Reshaping an antibody interface on a head decoration protein

The antibody covered a patch on a head decoration protein from Gammaproteobacteria, made up of loops, short strands and one side of a helix near the C-terminus. No experiments were involved: every structure and binding effect described here was a computational prediction.

Target sequence: MPVLEEGKNLNDVLLYEGPNAISRSNIALNETELGTVVNSAGNKVKVDGTETPAGIVVGKDMVVDYHCIVSKKNLVWPATMSQQNIDTTLSKLSTMGIKAR

Starting antibody Fv: VH: EVQLQESGPSLVKPSQTLSLTCSVTGDPSSIKILSWIRKFPGNKLEYMGYIHKNGNTYYHPSLKSRISITRDTSKNQYYLQLNSVTTEDTATYYCARDRPEYWGQGTSVTVSS VL: DIVLTQSPATLSVTPGDSVSLSCRASQSVHHFFHWYQQKSHESPRLLIKYASFLESGIPSRFSGSGSGTDFTLSINSVETEDFGMYFCQQSFTPLTTFGGGTKLEIK

Here is the predicted structure of the unmutated complex.
Amino acid sequence: MPVLEEGKNLNDVLLYEGPNAISRSNIALNETELGTVVNSAGNKVKVDGTETPAGIVVGKDMVVDYHCIVSKKNLVWPATMSQQNIDTTLSKLSTMGIKAR
Amino acid sequence: EVQLQESGPSLVKPSQTLSLTCSVTGDPSSIKILSWIRKFPGNKLEYMGYIHKNGNTYYHPSLKSRISITRDTSKNQYYLQLNSVTTEDTATYYCARDRPEYWGQGTSVTVSS
Amino acid sequence: DIVLTQSPATLSVTPGDSVSLSCRASQSVHHFFHWYQQKSHESPRLLIKYASFLESGIPSRFSGSGSGTDFTLSINSVETEDFGMYFCQQSFTPLTTFGGGTKLEIK
């Protein structure tokens, strides 16, 4: 019987968030896995690195998009996304005030 | 594009209440927090407080007994009240959105008899 | 409160000089640190956000560096429109605080 891999908890993804929920926004999401980097449609960002992400999934219909620190290794990307395009997208997150560490 | 414009009296007498308005044009729904910041003579900046999109407020501890930050979403306006002013409240007052801040034009207020 | 100490208080330069402005925080603010320019009779203008990211519309001669407690704003080849006040800010805590400013003036 395979043991299901334990999913991440929120503290694995969100290392720091601003007070009074200033880091969070509600958006409609098609993704449920914590740490998924999403676009404004609630889907994973495109693999070509051209999108500015809308945020990172932290709950049901909830992202962080502002004033936070997240775990780089616990972010979820499209399976075929190149490391170069991931790095480009990480840079865009940094300009939004989302530091991946 | 969001634009911020402060308005209110330029002269207030000691012991009175200073009341300022921040009028927002463009896309006011994009604002996560609206802050009031003042600049004293001598170029010292002091953060006074904010109101968050969810309605929660934060006030500078030295001001919280006499400050109120409120809003009227139907008018796209935000308000600062500062009670019991003294000459030491003489400053240029700014409203600003989000963090890091994008500032309004500022309005100069003198507290004098 | 997190105290930000800017140095020098005044920096006198000739256009074309390259300069660095320093700001030190009394405790770590990570990357939640920003630089503003304020010219006479104007509102503060955001230059650098999150320590190192140049705000849209700001000339590329401006750059920022640092993290934690020690931050630097650099201006490569100062132009005449660059003279004025420069403020640092930390936004890590709910009570955001500002440095005392550095005046950049013509020598």

Numbering runs sequentially along each chain, rather than by an antibody scheme. Antibody residues are marked heavy-chain or light-chain, and unmarked residues belong to the target. Each design was built on and compared with the working design, the best so far.

1. The first design combined heavy-chain K32R with light-chain H31F+F92M. The heavy-chain lysine had paired with Asp65 and hydrogen-bonded to Ile22, Arg24 and Ser25; the light-chain histidine had touched Ile69 and Lys99, and the phenylalanine Tyr16. On this prediction, the changes would make binding stronger, and this became the working design. The arginine kept the salt bridge without those hydrogen bonds, while the methionine's backbone bonded to Tyr16 and His67. Light-chain Phe31 spread across Ser94, Gly97, Ile98 and Lys99, plausibly burying more surface.

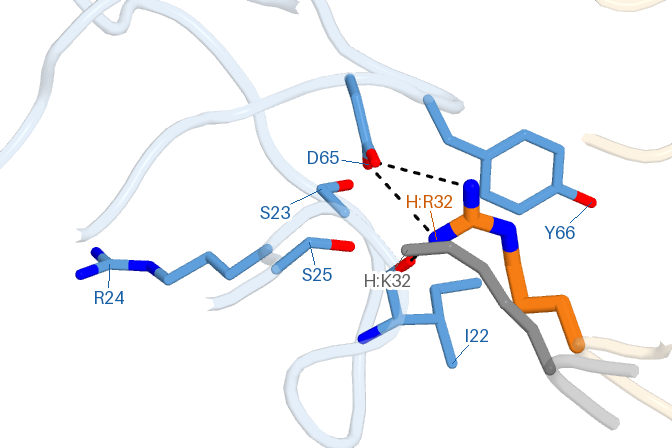
Heavy-chain K32R near Ile22, Ser25, Asp65 and Tyr66, with the old side chain gray, the new one orange and target residues blue. Dashes in these pictures mark polar contacts in a single prediction; a bond that most other predictions lack is treated as absent in the text.

2. Light-chain F31L+F53M+P94V altered that phenylalanine, another lying against Ser94 and Thr95, and a proline on Pro19. The predicted effect on affinity was strongly detrimental. The methionine and valine kept their predecessors' partners, but light-chain Leu31 only grazed Lys99 and Arg101, suggesting that leucine could not cover the same surface.

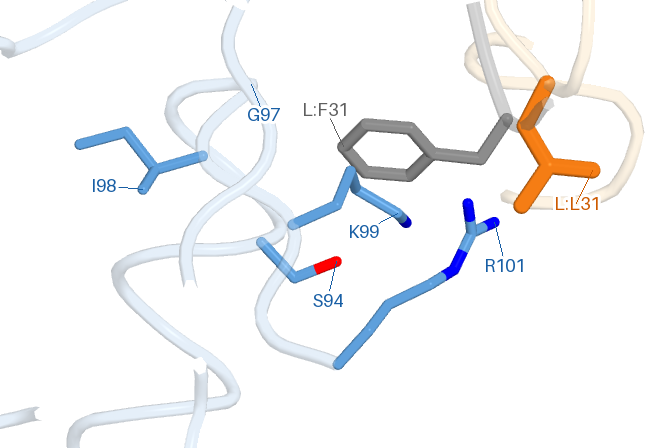
Light-chain F31L with Ser94, Gly97, Ile98, Lys99 and Arg101.

3. Heavy-chain I33L+H52L replaced two residues touching Ile22, and light-chain P94L the proline on Pro19. These changes were predicted to leave the antibody binding more tightly, and they were carried forward. Heavy-chain Leu52 packed against Asn20 and Ile22, and light-chain Leu94 against Pro19 and Ile22, although heavy-chain Leu33 made little contact. Fuller nonpolar coverage of this loop may explain the gain.

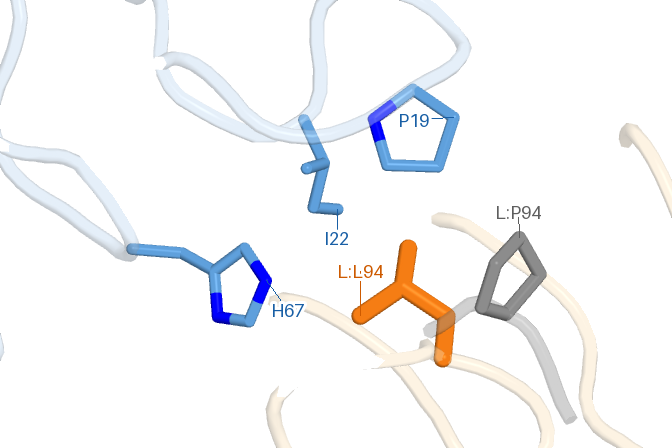
Light-chain P94L beside Pro19, Ile22 and His67.

4. Heavy-chain D98L+R99W came with light-chain F53T. The aspartate had brushed Tyr66, the arginine's backbone had hydrogen-bonded to it, and the phenylalanine had covered Ser94 and Thr95. The prediction was weaker binding. The leucine packed on Tyr66 and the tryptophan on Pro19 and His67, but the backbone bond disappeared and the threonine reached only Thr95. Those losses apparently outweighed the new packing.

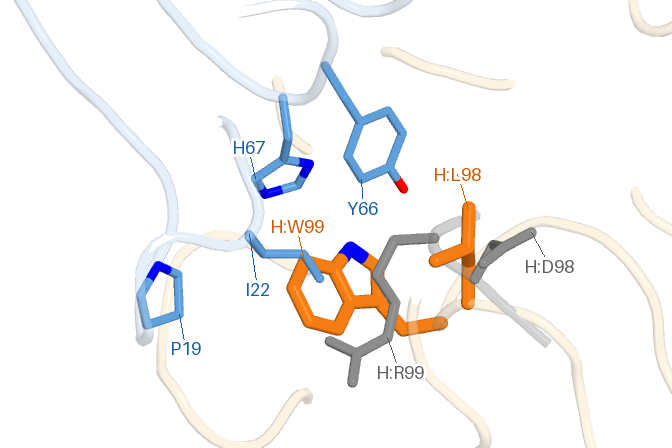
Heavy-chain D98L+R99W near Pro19, Tyr66 and His67, with the old antibody laid onto the new pose.

5. Heavy-chain L33I, at a position skimming Ile22 and Tyr66, joined light-chain F31Y+Y50E. The light-chain phenylalanine had spanned Ser94 to Lys99, and the tyrosine had rested on Thr95, Met96 and Gly97. The computed effect on affinity was sharply detrimental. The isoleucine regained Ile22, but both new light-chain residues touched only Lys99. Uncovering the helix end was the likely cost, even with a ring still at light-chain position 31.

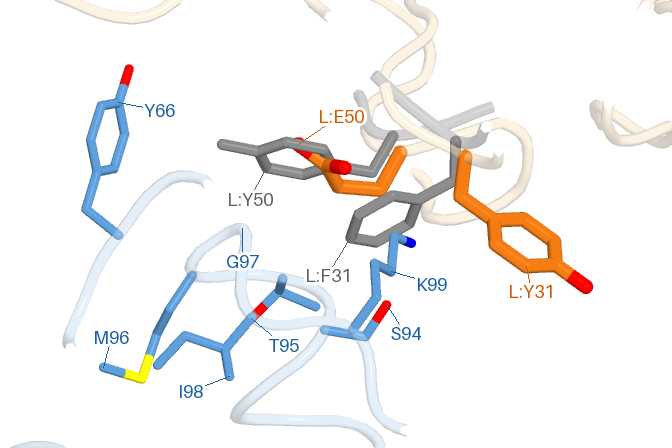
Light-chain F31Y+Y50E with the stretch from Ser94 to Lys99.

6. Heavy-chain L33F and light-chain Y50R+L94F changed the leucine skimming Ile22, the tyrosine on the helix end and the leucine on Pro19 and Ile22. The antibody was expected to bind far less tightly. The heavy-chain phenylalanine packed on Ile22 and Tyr66, while the light-chain one retained only Pro19. The arginine hydrogen-bonded to the backbone of Ser94 and Thr95, seemingly a poor exchange for ring packing.

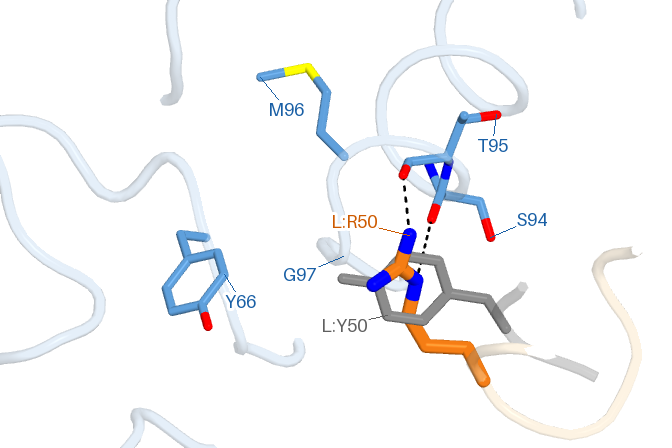
Light-chain Y50R beside Ser94, Thr95, Met96 and Gly97.

7. Light-chain K49Q+Y50V+F53L replaced three residues that together had covered Ser94 through Gly97. On this prediction, binding would be much weaker. No reliable pose emerged, so the new contacts could not be read, though removing two rings from one patch was a plausible cause.

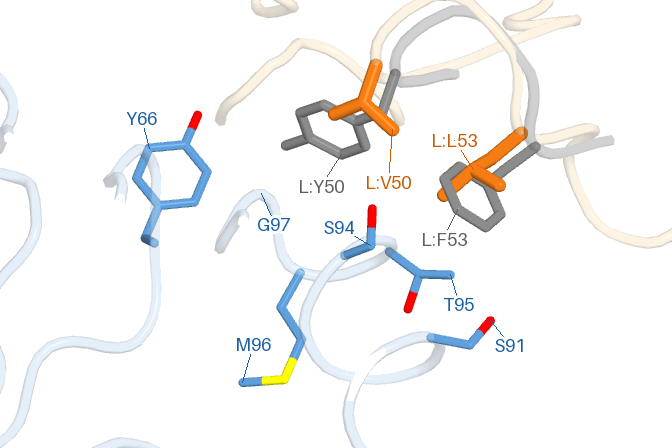
Light-chain Y50V+F53L near Ser94, Thr95, Met96 and Gly97.

8. Heavy-chain R32K+L52E altered the partner of Asp65 and the leucine on Asn20 and Ile22; light-chain M92L altered the residue bonded to Tyr16 and His67. The expected effect on affinity was detrimental. The lysine kept the salt bridge, but the glutamate hardly met the loop and the new leucine lost the His67 bond. A charge may have been ill suited to the nonpolar Ile22.

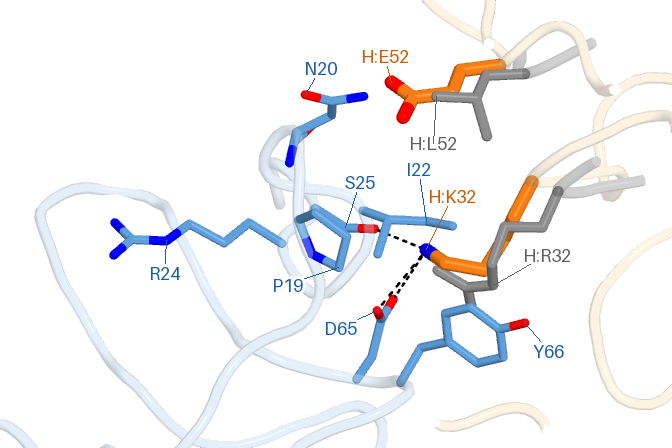
Heavy-chain R32K+L52E with Asn20, Ile22, Ser25 and Asp65.

9. Heavy-chain R99F accompanied light-chain H30D+S52E. The arginine had packed on and bonded to Tyr66, the histidine had touched Ile69, and the serine had had no steady partner. The antibody was now predicted to bind more tightly, making this the working design. Heavy-chain Phe99 kept the backbone bond and reached Ile22, while light-chain Asp30 kept Ile69 and formed a salt bridge with Arg101. Either could have helped; the glutamate made no lasting contact.

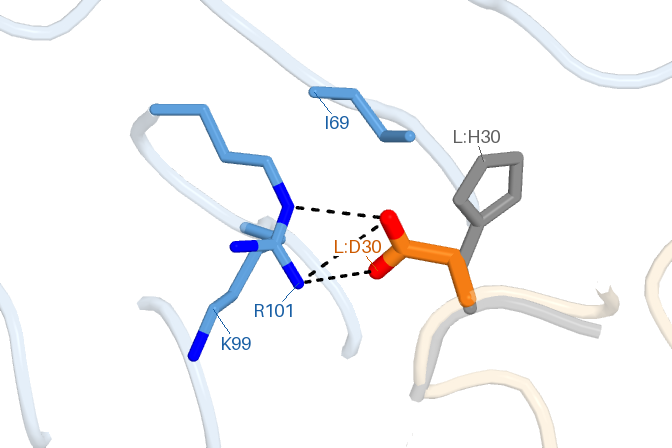
Light-chain H30D beside Ile69, Lys99 and Arg101.

10. Heavy-chain Y50F removed a hydroxyl from the residue hydrogen-bonded to Asn20, and light-chain F31K+Y50H replaced two rings at the helix end. Binding was predicted to be much weaker. The phenylalanine lost hold of the target, and the lysine touched only the like-charged Lys99. The histidine bonded to Lys99 but gave up Met96. Reduced packing again seemed a likely contributor.

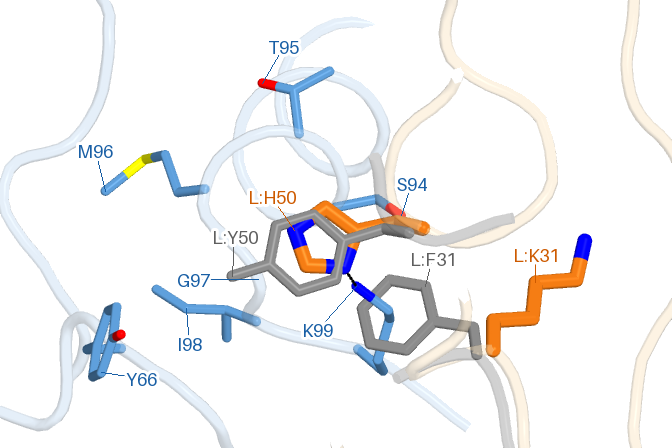
Light-chain F31K+Y50H with Ser94, Met96, Gly97 and Lys99.

11. Heavy-chain D98E+F99L changed the aspartate brushing Tyr66 and the phenylalanine engaging Ile22 and Tyr66; light-chain D30M changed the partner of Arg101. The modelled effect on affinity was detrimental. Both heavy-chain replacements merely skimmed Tyr66, and the methionine packed on Tyr16 and Ile69. That packing apparently could not repay the lost salt bridge, backbone bond and Ile22 contact.

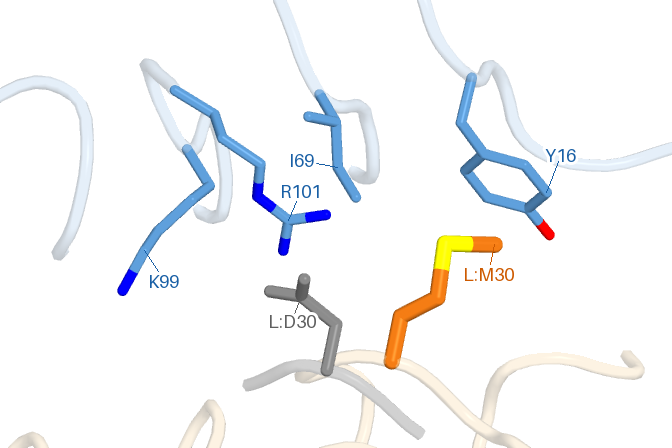
Light-chain D30M near Tyr16, Ile69 and Arg101.

12. Heavy-chain R32K+F99R and light-chain L94P restored starting residues at positions contacting Asp65, Ile22, Tyr66 and Pro19. As modelled, this left the antibody binding less tightly. The Asp65 salt bridge, Tyr66 backbone bond and Pro19 contact survived, but neither heavy-chain residue engaged Ile22 any longer, which may account for the decline.

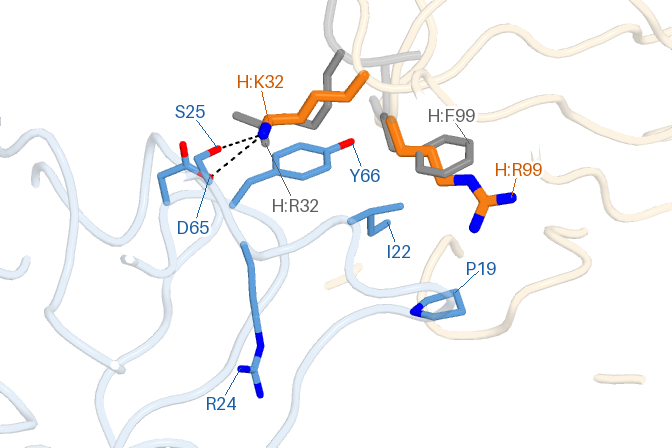
Heavy-chain R32K+F99R with Ile22, Ser25, Asp65 and Tyr66.

13. Heavy-chain Y50F, at the partner of Asn20, joined light-chain Y50W+S91I, at the tyrosine on the helix end and a serine whose backbone bonded to His67. On this prediction, binding would be weaker. The tryptophan kept Met96 and Gly97 but traded Thr95 for Tyr66 and His67, and the isoleucine added packing on His67. Losing the Asn20 bond, plus light-chain contacts with Ile69 and Ser94, may have offset those additions.

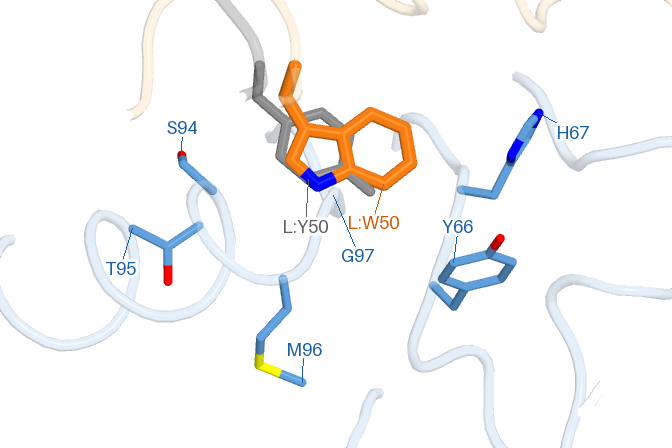
Light-chain Y50W among Tyr66, His67, Thr95, Met96 and Gly97.

14. Heavy-chain Y50D again altered the partner of Asn20. It came with light-chain F32L+F53D, replacing one ring on Tyr16, His67, Cys68 and Ile69 and another on Ser94 and Thr95. The predicted effect on affinity was severely detrimental. The heavy-chain aspartate found no steady partner, the leucine lost Cys68 and Ile69, and the light-chain aspartate only hydrogen-bonded to Ser94. Neighboring light-chain rings also lost helix contacts, suggesting that this packing was interdependent.

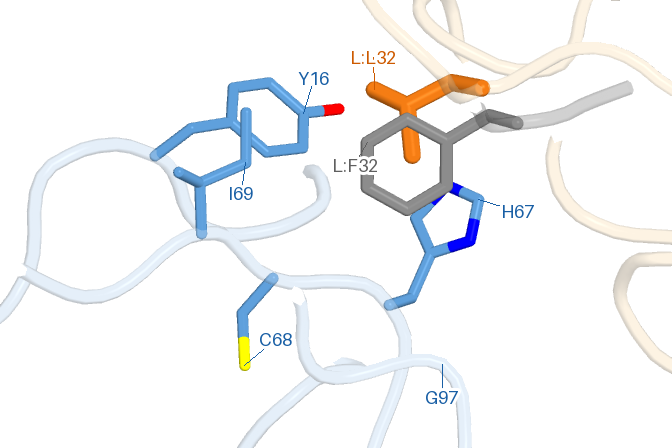
Light-chain F32L with Tyr16, His67, Cys68 and Ile69.

15. Heavy-chain R32T and light-chain F31S+Y50L replaced the partner of Asp65 and two rings flanking Gly97. These changes were expected to leave the antibody binding far less tightly. The pose was too uncertain to interpret, but the loss of both a charge pair and broad packing could explain the result.

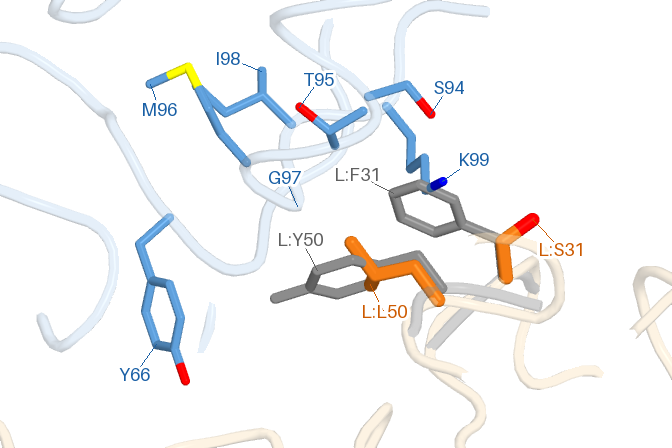
Light-chain F31S+Y50L near Ser94, Thr95, Gly97 and Lys99.

Design 9 was the best overall, with a confidently modelled interface and predicted binding far better than at the start. It carried heavy-chain K32R+I33L+H52L+R99F and light-chain H30D+H31F+S52E+F92M+P94L.

Final antibody Fv: VH: EVQLQESGPSLVKPSQTLSLTCSVTGDPSSIRLLSWIRKFPGNKLEYMGYILKNGNTYYHPSLKSRISITRDTSKNQYYLQLNSVTTEDTATYYCARDFPEYWGQGTSVTVSS VL: DIVLTQSPATLSVTPGDSVSLSCRASQSVDFFFHWYQQKSHESPRLLIKYAEFLESGIPSRFSGSGSGTDFTLSINSVETEDFGMYFCQQSMTLLTTFGGGTKLEIK

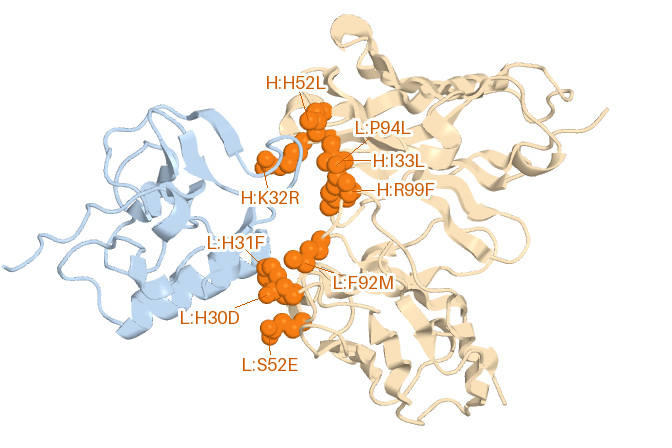
The final complex, with the target pale blue, the antibody pale orange and side chains differing from the start as orange spheres.

Because changes always came in groups, single-position preferences remained inferences. The predictions favored broad aromatic packing from light-chain Phe31, Tyr50 and Phe53 over Ser94 to Lys99, and from light-chain Phe32 over Tyr16 and His67 to Ile69. The Pro19 to Ile22 loop suited nonpolar partners: heavy-chain Leu52 and Phe99 and light-chain Leu94.

Around that packing, the predictions favored heavy-chain Arg32 opposite Asp65, light-chain Asp30 opposite Arg101, and heavy-chain Tyr50 bonding to Asn20. Backbone hydrogen bonds from heavy-chain position 99 and light-chain positions 91 and 92 held Tyr66, His67 and Tyr16, respectively. The main thing to avoid was replacing the light-chain rings with smaller or charged residues; even designs offering another ring, tyrosine at 31 or tryptophan at 50, were predicted to bind less well.